User: The target is a heme-degrading domain-containing protein from the Rhizobium/Agrobacterium group, and the binder is a nanobody.
Target sequence: MNHQDDLEIMAIQERILLFATFDEDVAWSIGSALRSRAKKSDLAIAAEIHVNGMSIFTTALPGSRPDNADWIRRKRNLVLRTYSSSYATQLRLDLAKTTLECRNGMSSSDFVAAGGCFPIRVSSAGVIGTLTVSGLTSRNDHNLAAEILCAHLGHNDVPRLADD
Starting binder sequence: QVQLVESGGGLVQAEGSLRLSCLVSGDINYIVFIGWYRQAPGKQREFVARIKYGGAIEYADSVRGRFTISKDNSKKTLYLQMGSLQPEDTAVYYCRLLTRGTYWGQGTQVTVSS

Predicted complex (target, then binder):
């Protein structure tokens, strides 16, 4: 896999996947679609939508574990600090051969650069929250989050990463 | 399936010009970028120029101002106009397309004599 190519794809995703508005009804619609999609494929995941400091949607499917909630927290903390998806940050660190702690002083107890967290960006307000998935590989967690956002926003032309 | 075929390479004297072409065939969903790379003997393949999603163009520092990348969608052809050529530009030039996967052409040789 070519991390530089993947970063170009994710830059497009982050540029296109924008909301005009985002409230609790939008969160419920996205979260419910994610849960249905994950159930259909028997995915053992947990997911969260976090907006303005509050978790406004959460789900845990069969096979998920309590440590998925901690992965969600640490991925969310990263995205709310960087305003980039957690997978894009993971790939940038891998290419630079460094860590969050070395580069930004971010402790692994509170932050993790692992895929699955995508910023919720509203065109008039910037990043207001996150959609986070935990339970698959970093790449597949990212792809599920991006897939759900693409479907909700009706974007058929957004480039995607290949699954693991 | 996608195929890329380069042409237009050859021997040229220093300060000369060449125009490379890359014919794209097959079914393409979308283009993340399409561009040119080159590989000199004994060196790693390096980026030259590309056209990205949305039309943005990037050049390697070593060719900026001397090379111009363009495309003709009706002919499904990518071009590289190379001017002010120097011996250091001698390489096999490859067309590259990133879409759902990555595709490379077979390459075309450019040789710049002093």
């Amino acid at each position: 896999m070519n991390h530089q190519d993947d970063l170009e794809i994710m830059a497009i995703q982050e540029r296109i996947l924008l909301f005009a508005t985002f409230d609790e009804d939008v969160a419920w619609s996205i979260g419910s679609a994610l849960r249905s999609r994950a159930k259909k494929s028997d995915l053992a995941i947990a997911a969260e939508i976090h907006v303005n400091g509050m978790s406004i949607f959460t789900t845990a499917l069969p096979g998920s574990r309590p440590d998925n909630a901690d992965w969600i927290r640490r991925k969310r903390n990263l995205v709310l600090r960087t305003y980039s998806s957690s997978y894009a940050t993971q790939l940038r660190l891998d290419l630079a051969k460094t860590t969050l702690e070395c580069r930004n002083g971010m402790s692994s107890s509170d932050f993790v650069a692992a895929g699955g967290c995508f910023p919720i960006r509203v065109s008039s307000a910037g990043v207001i929250g996150t959609l986070t998935v935990s339970g698959l590989t970093s790449r597949n967690d990212h792809n599920l989050a991006a897939e759900i956002l693409c479907a909700h926003l009706g974007h058929n032309d957004v480039p995607r990463l290949a699954d693991d | 399936q996608v195929q890329l075929v380069e042409s237009g390479g050859g021997l040229v004297q220093a300060e000369g010009s060449l125009r490379l072409s890359c014919l794209v065939s097959g079914d393409i969903n979308y283009i993340v970028f399409i561009g040119w790379y080159r590989q000199a003997p004994g060196k790693q393949r390096e980026f030259v120029a590309r056209i990205k999603y949305g039309g943005a163009i990037e050049y390697a520092d070593s060719v900026r101002g001397r090379f111009t990348i363009s495309k003709d969608n009706s002919k499904k052809t990518l071009y590289l106009q190379m001017g002010s050529l120097q011996p250091e530009d001698t390489a096999v030039y490859y067309c590259r397309l990133l879409t759902r996967g990555t595709y490379w052409g077979q390459g075309t040789q450019v040789t710049v004599s002093s």
All structures and outcomes discussed here are computed: each change's effect is inferred from how a structure prediction model rates the interface, not from a measurement.

User: Take the starting design as the reference, numbering each chain sequentially as shown. The first mutant combines Y30R and F33S in CDR1 with R50V and Y53L in CDR2. If these were made, would you call the result a stronger or weaker binder?

Reply: Weaker, by a large predicted margin, so the reference stays. In it, the binder's Tyr30 packs against target Pro159, Phe33 against Asp5, and Tyr53 against Ile12 and Ile16, while Arg50 forms a salt bridge with Glu8. The mutant has no dependable modelled pose, so none of these contacts can be counted on. Losing two aromatic rings and a charge partner for Glu8 at once is a likely reason, though the four replacements can't be separated.

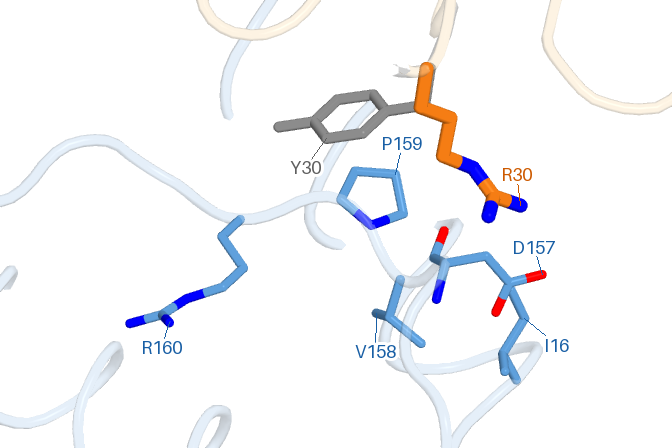
Y30R laid onto the earlier design's pose, with the old side chain gray, the new one orange, and target residues Ile16, Asp157, Val158, Pro159 and Arg160 blue. Only one of the repeated predictions is pictured each time, with dashes for its possible hydrogen bonds; the description keeps to bonds found in a majority of the models.

User: Now Y30D and V32I in CDR1, with Y53L in CDR2. Should I expect them to leave binding to the target intact, or change it?

Reply: Change it, much for the worse, according to the prediction; the reference is still the starting design. Its Val32 nestles among target residues Glu8, Ile9, Ile12 and Pro159, between the contacts of Tyr30 on Pro159 and Tyr53 on the two isoleucines. With the replacements, the model no longer settles on a reliable arrangement. Y30D probably hurts, since it puts a small charged group where a ring met a proline, but the blame may be shared.

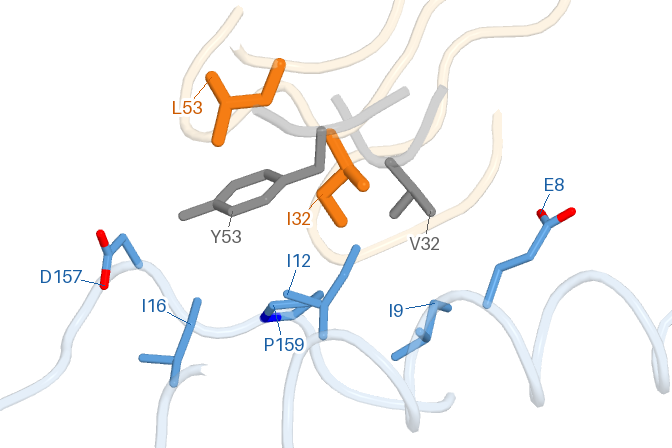
V32I and Y53L near target residues Glu8, Ile9, Ile12, Ile16, Asp157 and Pro159.

User: Next, R50K in CDR2, with R96H and L98V in CDR3. Is this mutant an upgrade over the reference for binding?

Reply: No, it's a steep predicted downgrade, and nothing is carried forward. Arg50 and Arg96 form salt bridges with target Glu8 and Asp5, and Leu98 packs on Asp5. Lys50 keeps the positive charge, yet the mutant's pose is too uncertain to show any contact surviving. One plausible factor is His96, which is mostly uncharged at neutral pH and so a weaker partner for Asp5.

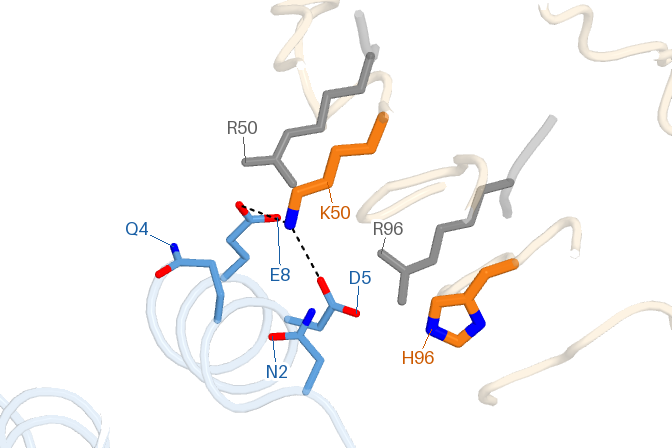
R50K and R96H near target residues Asn2, Gln4, Asp5 and Glu8.

User: What about V32K and F33N in CDR1 plus Y53M in CDR2? Is the mutant expected to increase the affinity of the binder for the target?

Reply: No; a large decrease is expected, and the reference doesn't change. Val32 sits against Glu8, Ile9, Ile12 and Pro159, Phe33 against Asp5, and Tyr53 against Ile12 and Ile16. None of that can be traced in the mutant, whose placement on the target is unreliable. V32K likely contributes, because it brings a long charged chain to a largely greasy spot, but it isn't tested alone.

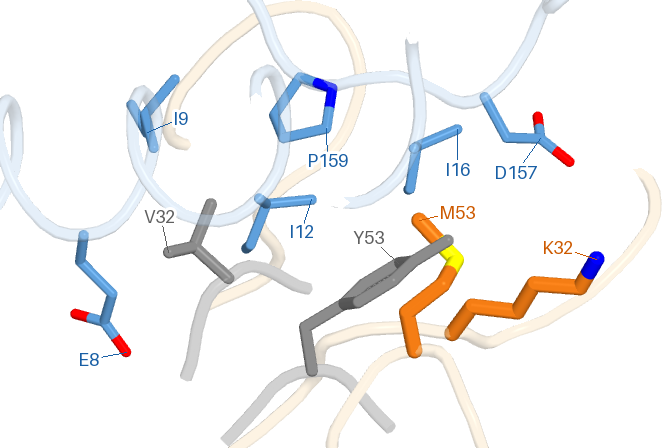
V32K and Y53M near target residues Glu8, Ile9, Ile12, Ile16, Asp157 and Pro159.

User: Here is a single replacement in CDR3: L98K. If it were made, would you call the result a stronger or weaker binder?

Reply: Weaker, and again by a wide predicted margin. The reference keeps Leu98, which packs on target Asp5. With Lys98, the predicted complex loses its well-defined pose. As the only change, L98K accounts for the drop in this background, but the contacts don't explain its size: one packing contact is lost, and a positive charge near Asp5 might have been expected to help.

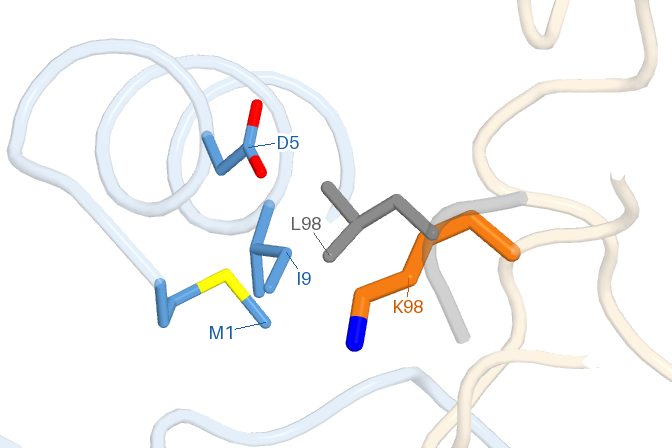
L98K near target residues Met1, Asp5 and Ile9.

User: The next mutant has Y30Q in CDR1 and R50M, K52E and Y53T in CDR2. Should I expect it to leave binding intact, or change it?

Reply: Change it, much for the worse, by the model's estimate, so the starting design remains the reference. There, Arg50 and Lys52 both form salt bridges with target Glu8, while Tyr30 covers Pro159 and Tyr53 covers Ile12 and Ile16. The mutant offers no trustworthy pose. R50M and K52E together remove two positive charges facing Glu8 and add a negative one, which probably causes repulsion, though both tyrosines are gone as well.

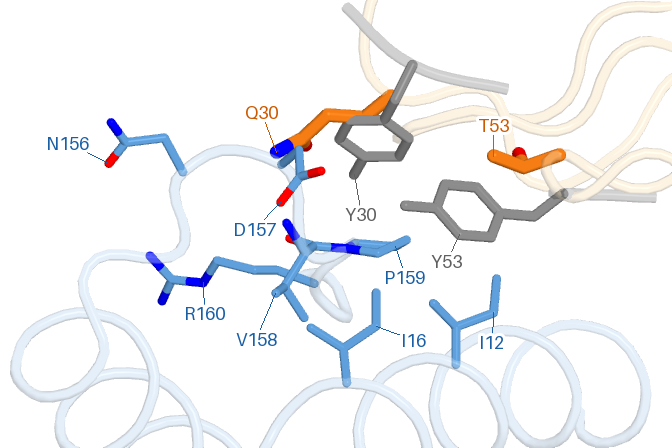
Y30Q and Y53T, laid onto the earlier design's pose, near target residues Ile12, Ile16, Asn156, Asp157, Val158, Pro159 and Arg160.

User: Back to one replacement, N29Y in CDR1. Is it an upgrade over the reference for binding?

Reply: Yes, it's a predicted upgrade, and Tyr29 is carried into the new reference. Asn29 has no steady contact with the target; Tyr29 packs on Asp157. Elsewhere, the binder's Lys52 now also packs on Glu8, although the binder's Glu58 comes close to that same residue, a pairing of like charges. The gain probably comes from the larger side chain reaching a surface that asparagine leaves uncovered.

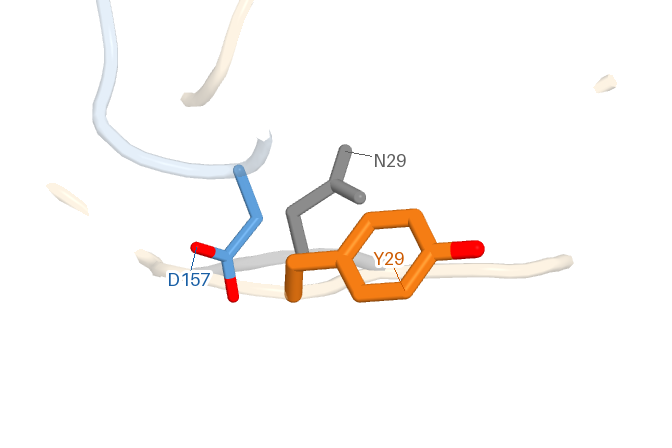
N29Y near target residue Asp157, with the old binder laid onto the new pose.

User: With Tyr29 in place, consider T99A in CDR3. Is it expected to increase the affinity of the binder for the target?

Reply: No; no real change is expected, and the reference keeps Thr99. Threonine only grazes target Pro159, and alanine does the same. The binder's Arg100 moves near the target's Arg160, a like-charge approach that brings no clear penalty here. The threonine's hydroxyl seems to matter little at this edge of the interface.

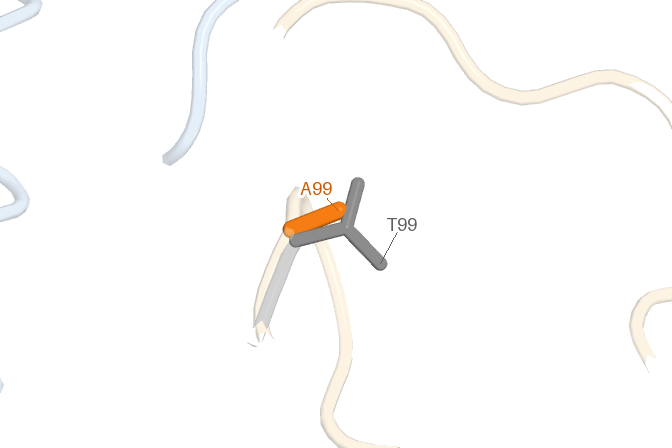
T99A, with no target residue close enough to be drawn.

User: Now R50T and K52R in CDR2, with L98W and T99S in CDR3. If these were made, would you call the result a stronger or weaker binder?

Reply: Weaker, with a large predicted loss, so the reference stands. It has Arg50 and Lys52 in salt bridges with target Glu8, Leu98 packed on Asp5 and Ile9, and Thr99 lightly touching Pro159. The mutant's interface can't be modelled with confidence. R50T removes a charge that suits Glu8, and L98W may be too bulky for its spot, but the group doesn't show which matters more.

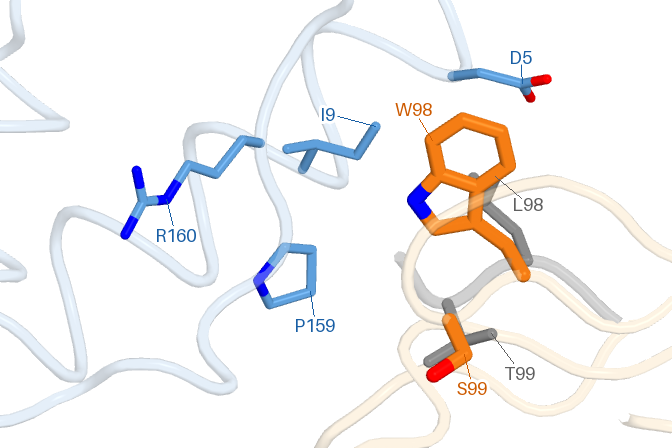
L98W and T99S, laid onto the earlier design's pose, near target residues Asp5, Ile9, Pro159 and Arg160.

User: Next come Y29R and V32S in CDR1 and T99L in CDR3. Should I expect this mutant to leave binding intact, or change it?

Reply: Change it, and much for the worse, the model suggests; the reference is kept. Its Tyr29 packs on target Asp157, Val32 on Glu8, Ile9, Ile12 and Pro159, and Thr99 barely meets Pro159. No firm pose emerges for the mutant. V32S is a reasonable suspect, since a small polar serine gives the isoleucines less to pack against, but Arg29 and Leu99 change alongside it.

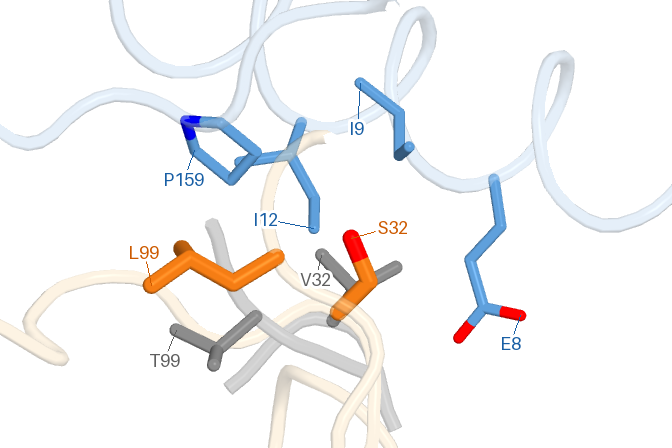
V32S and T99L near target residues Glu8, Ile9, Ile12 and Pro159.

User: Y29H changes CDR1 alone. Is it an upgrade over the reference for binding?

Reply: No, it's a sideways move in the predictions, and Tyr29 stays in the reference. His29 packs on target Asp157 just as Tyr29 does. Both side chains are flat and aromatic, which may be why one stands in for the other.

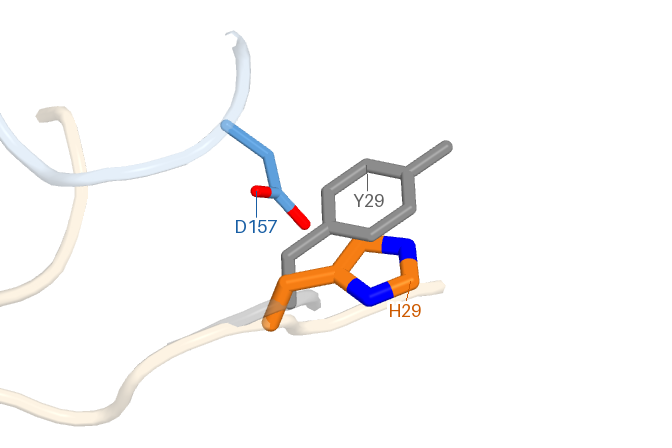
Y29H near target residue Asp157.

User: Try Y29R and F33W in CDR1 with G54S in CDR2. Is this mutant expected to increase the affinity of the binder for the target?

Reply: Yes, an increase is expected, and all three replacements enter the new reference. Arg29 still packs on target Asp157 and adds a salt bridge. Trp33 keeps Phe33's packing on Asp5 and adds a hydrogen bond. Gly54 only brushed the target's Arg15, and Ser54 has no steady contact. Arg50 and Arg96 lose their salt bridges to Glu8 and Asp5, while Glu58 no longer crowds Glu8. The new polar contacts at positions 29 and 33 may outweigh those losses, but the three replacements aren't separated.

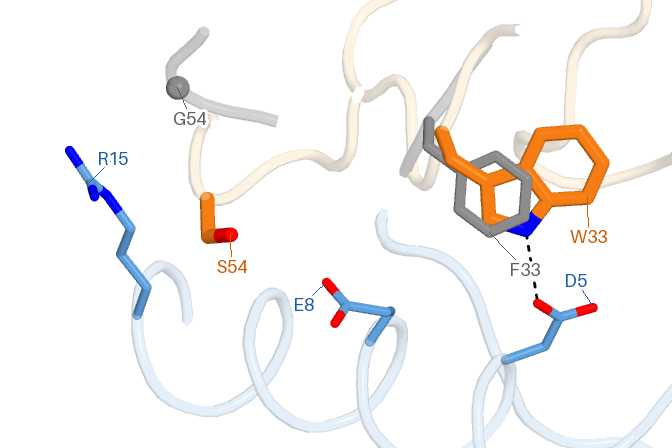
F33W and G54S near target residues Asp5, Glu8 and Arg15.

User: From that reference, take K52Y in CDR2 with L98K and T99A in CDR3. If these were made, would you call the result a stronger or weaker binder?

Reply: Stronger, by prediction, and all three are carried forward. Lys52 had packed on target Glu8 and formed a salt bridge with it; Tyr52 packs on Gln4 and Glu8 instead. The backbones of Tyr53 and Ser54 now hydrogen-bond to Glu8, and Tyr53 also packs on Ala11, while Val32 gives up its contact with Glu8. Lys98 just touches Asp5 and Ile9, where Leu98 packed on Asp5, and Ala99 still grazes Pro159. The broad tyrosine ring may help, but L98K did badly alone in the starting design, so its acceptance here seems to depend on its surroundings.

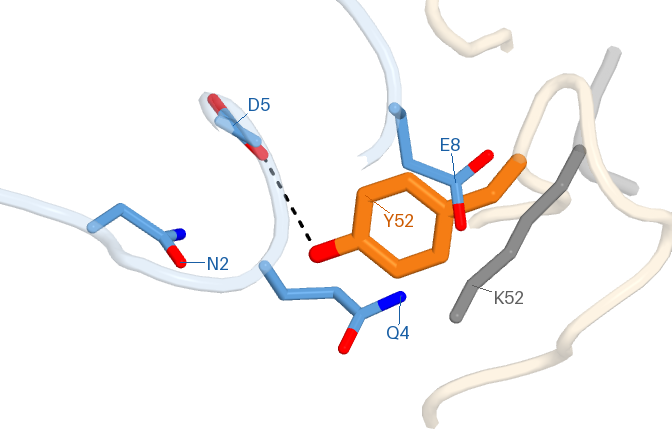
K52Y near target residues Asn2, Gln4, Asp5 and Glu8.

User: Now Y30G and I31P in CDR1, Y53H in CDR2 and K98R in CDR3. Should I expect them to leave binding intact, or change it?

Reply: Change it, heavily for the worse, in the model's view, so the reference holds. Its Tyr30 packs on target residues Ile12, Ile16, Asp157, Val158 and Pro159. Tyr53 packs on Ala11 and Ile12, with its backbone bonded to Glu8, while Ile31 and Lys98 make only light contacts, with Ile12 and with Asp5 and Ile9. The mutant can't be placed convincingly. Y30G strips away a side chain that touches five residues, a likely but unisolated cause.

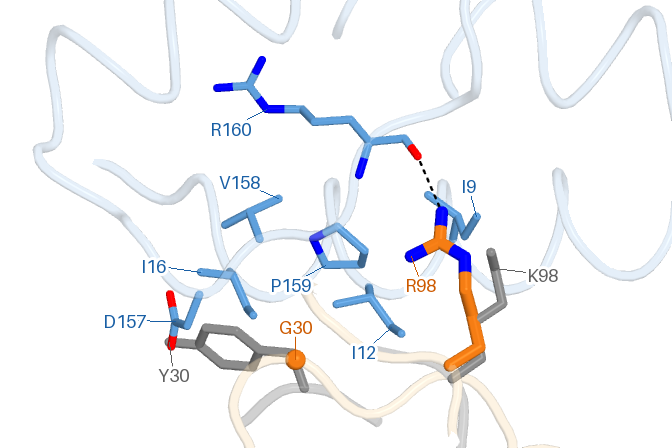
Y30G and K98R near target residues Ile9, Ile12, Ile16, Asp157, Val158, Pro159 and Arg160.

User: Consider R29N, Y30S and V32I in CDR1 with Y53N in CDR2. Is this mutant an upgrade over the reference for binding?

Reply: No, it's a severe downgrade as predicted, and the reference is unchanged. Arg29 holds target Asp157 by packing and a salt bridge, Tyr30 spans Ile12 to Pro159, Val32 packs on Ile9, Ile12 and Pro159, and Tyr53 covers Ala11 and Ile12. The mutant leaves no contact that can be relied on. Asparagine and serine are smaller and uncharged, so they probably can't replace the arginine's charge or the tyrosines' bulk; the share due to V32I is unknown.

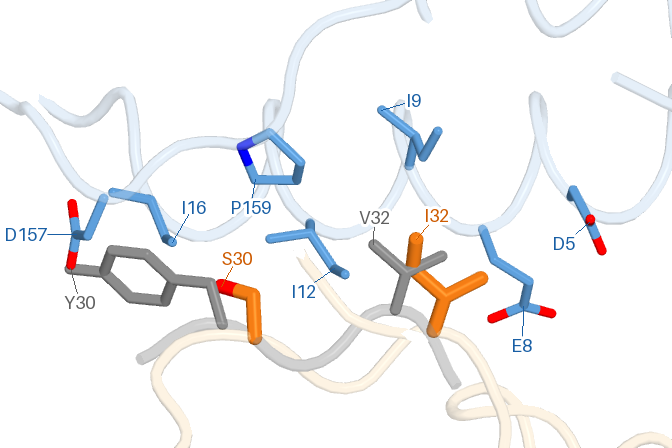
Y30S and V32I near target residues Asp5, Glu8, Ile9, Ile12, Ile16, Asp157 and Pro159.

User: Next, A56K and I57L in CDR2 with G101N and T102E in CDR3. Is this mutant expected to increase the affinity of the binder for the target?

Reply: Yes, an increase is expected, and all four replacements join the reference. Ala56 barely met target Glu8, whereas Lys56 packs on Gln4 and hydrogen-bonds to it. Positions 57, 101 and 102 have no steady target contact before or after. The binder's Arg100, itself unchanged, gains a hydrogen bond to the backbone of Val158. Lysine's longer, polar side chain plausibly helps at position 56, but the other three may contribute indirectly.

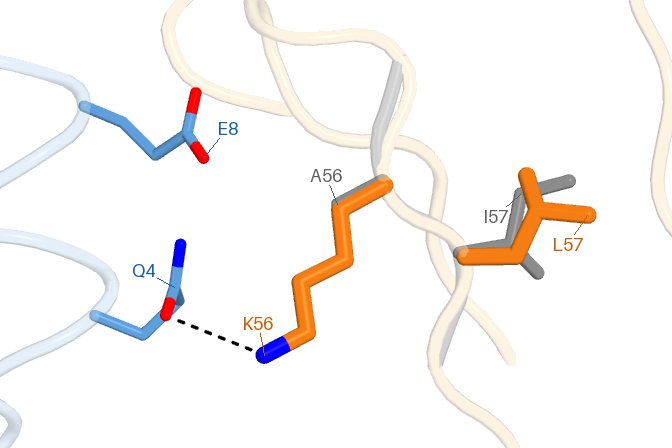
A56K and I57L near target residues Gln4 and Glu8.

User: Which design is the overall best, and how does it compare with the start?

Reply: The last mutant is the overall best, and it is predicted to bind far more strongly than the starting design. It carries N29R, F33W, K52Y, G54S, A56K, I57L, L98K, T99A, G101N and T102E.
Final binder sequence: QVQLVESGGGLVQAEGSLRLSCLVSGDIRYIVWIGWYRQAPGKQREFVARIYYSGKLEYADSVRGRFTISKDNSKKTLYLQMGSLQPEDTAVYYCRLKARNEYWGQGTQVTVSS

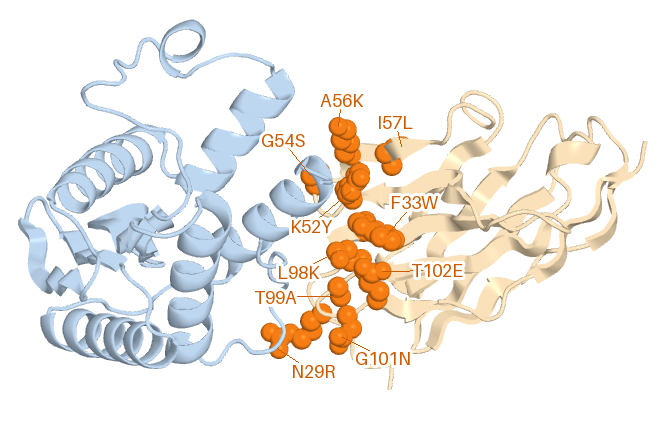
The whole final complex, with the target pale blue, the binder pale orange, and the side chains that differ from the start shown as orange spheres.

User: So what does this target want from a binder?

Reply: The predictions favor an aromatic, mostly uncharged center with polar or charged contacts around it. Tyr30, Val32 and Tyr53 cover the greasy patch formed by target residues Ile9, Ala11, Ile12, Ile16 and Pro159. Every mutant that changes any of them fares far worse, even with V32I, so the safest course is to keep all three, though none is tested alone.

Around that center, position 29 should reach Asp157: tyrosine helps on its own, histidine matches it, and arginine adds a salt bridge in a successful group. Trp33 suits Asp5, Tyr52 suits Gln4, Asp5 and Glu8, and Lys56 suits Gln4, each with credit shared among its companions. Arg100 helps by reaching the backbone of Val158.

What to avoid is small or charged side chains against the greasy patch, and probably negative charge facing Glu8. Arg50 is best left alone: its salt bridge proves dispensable, yet every group that replaces it does badly. Position 98 calls for caution, since lysine fails alone in the starting design but is accepted later. Position 99 tolerates alanine and offers little to gain.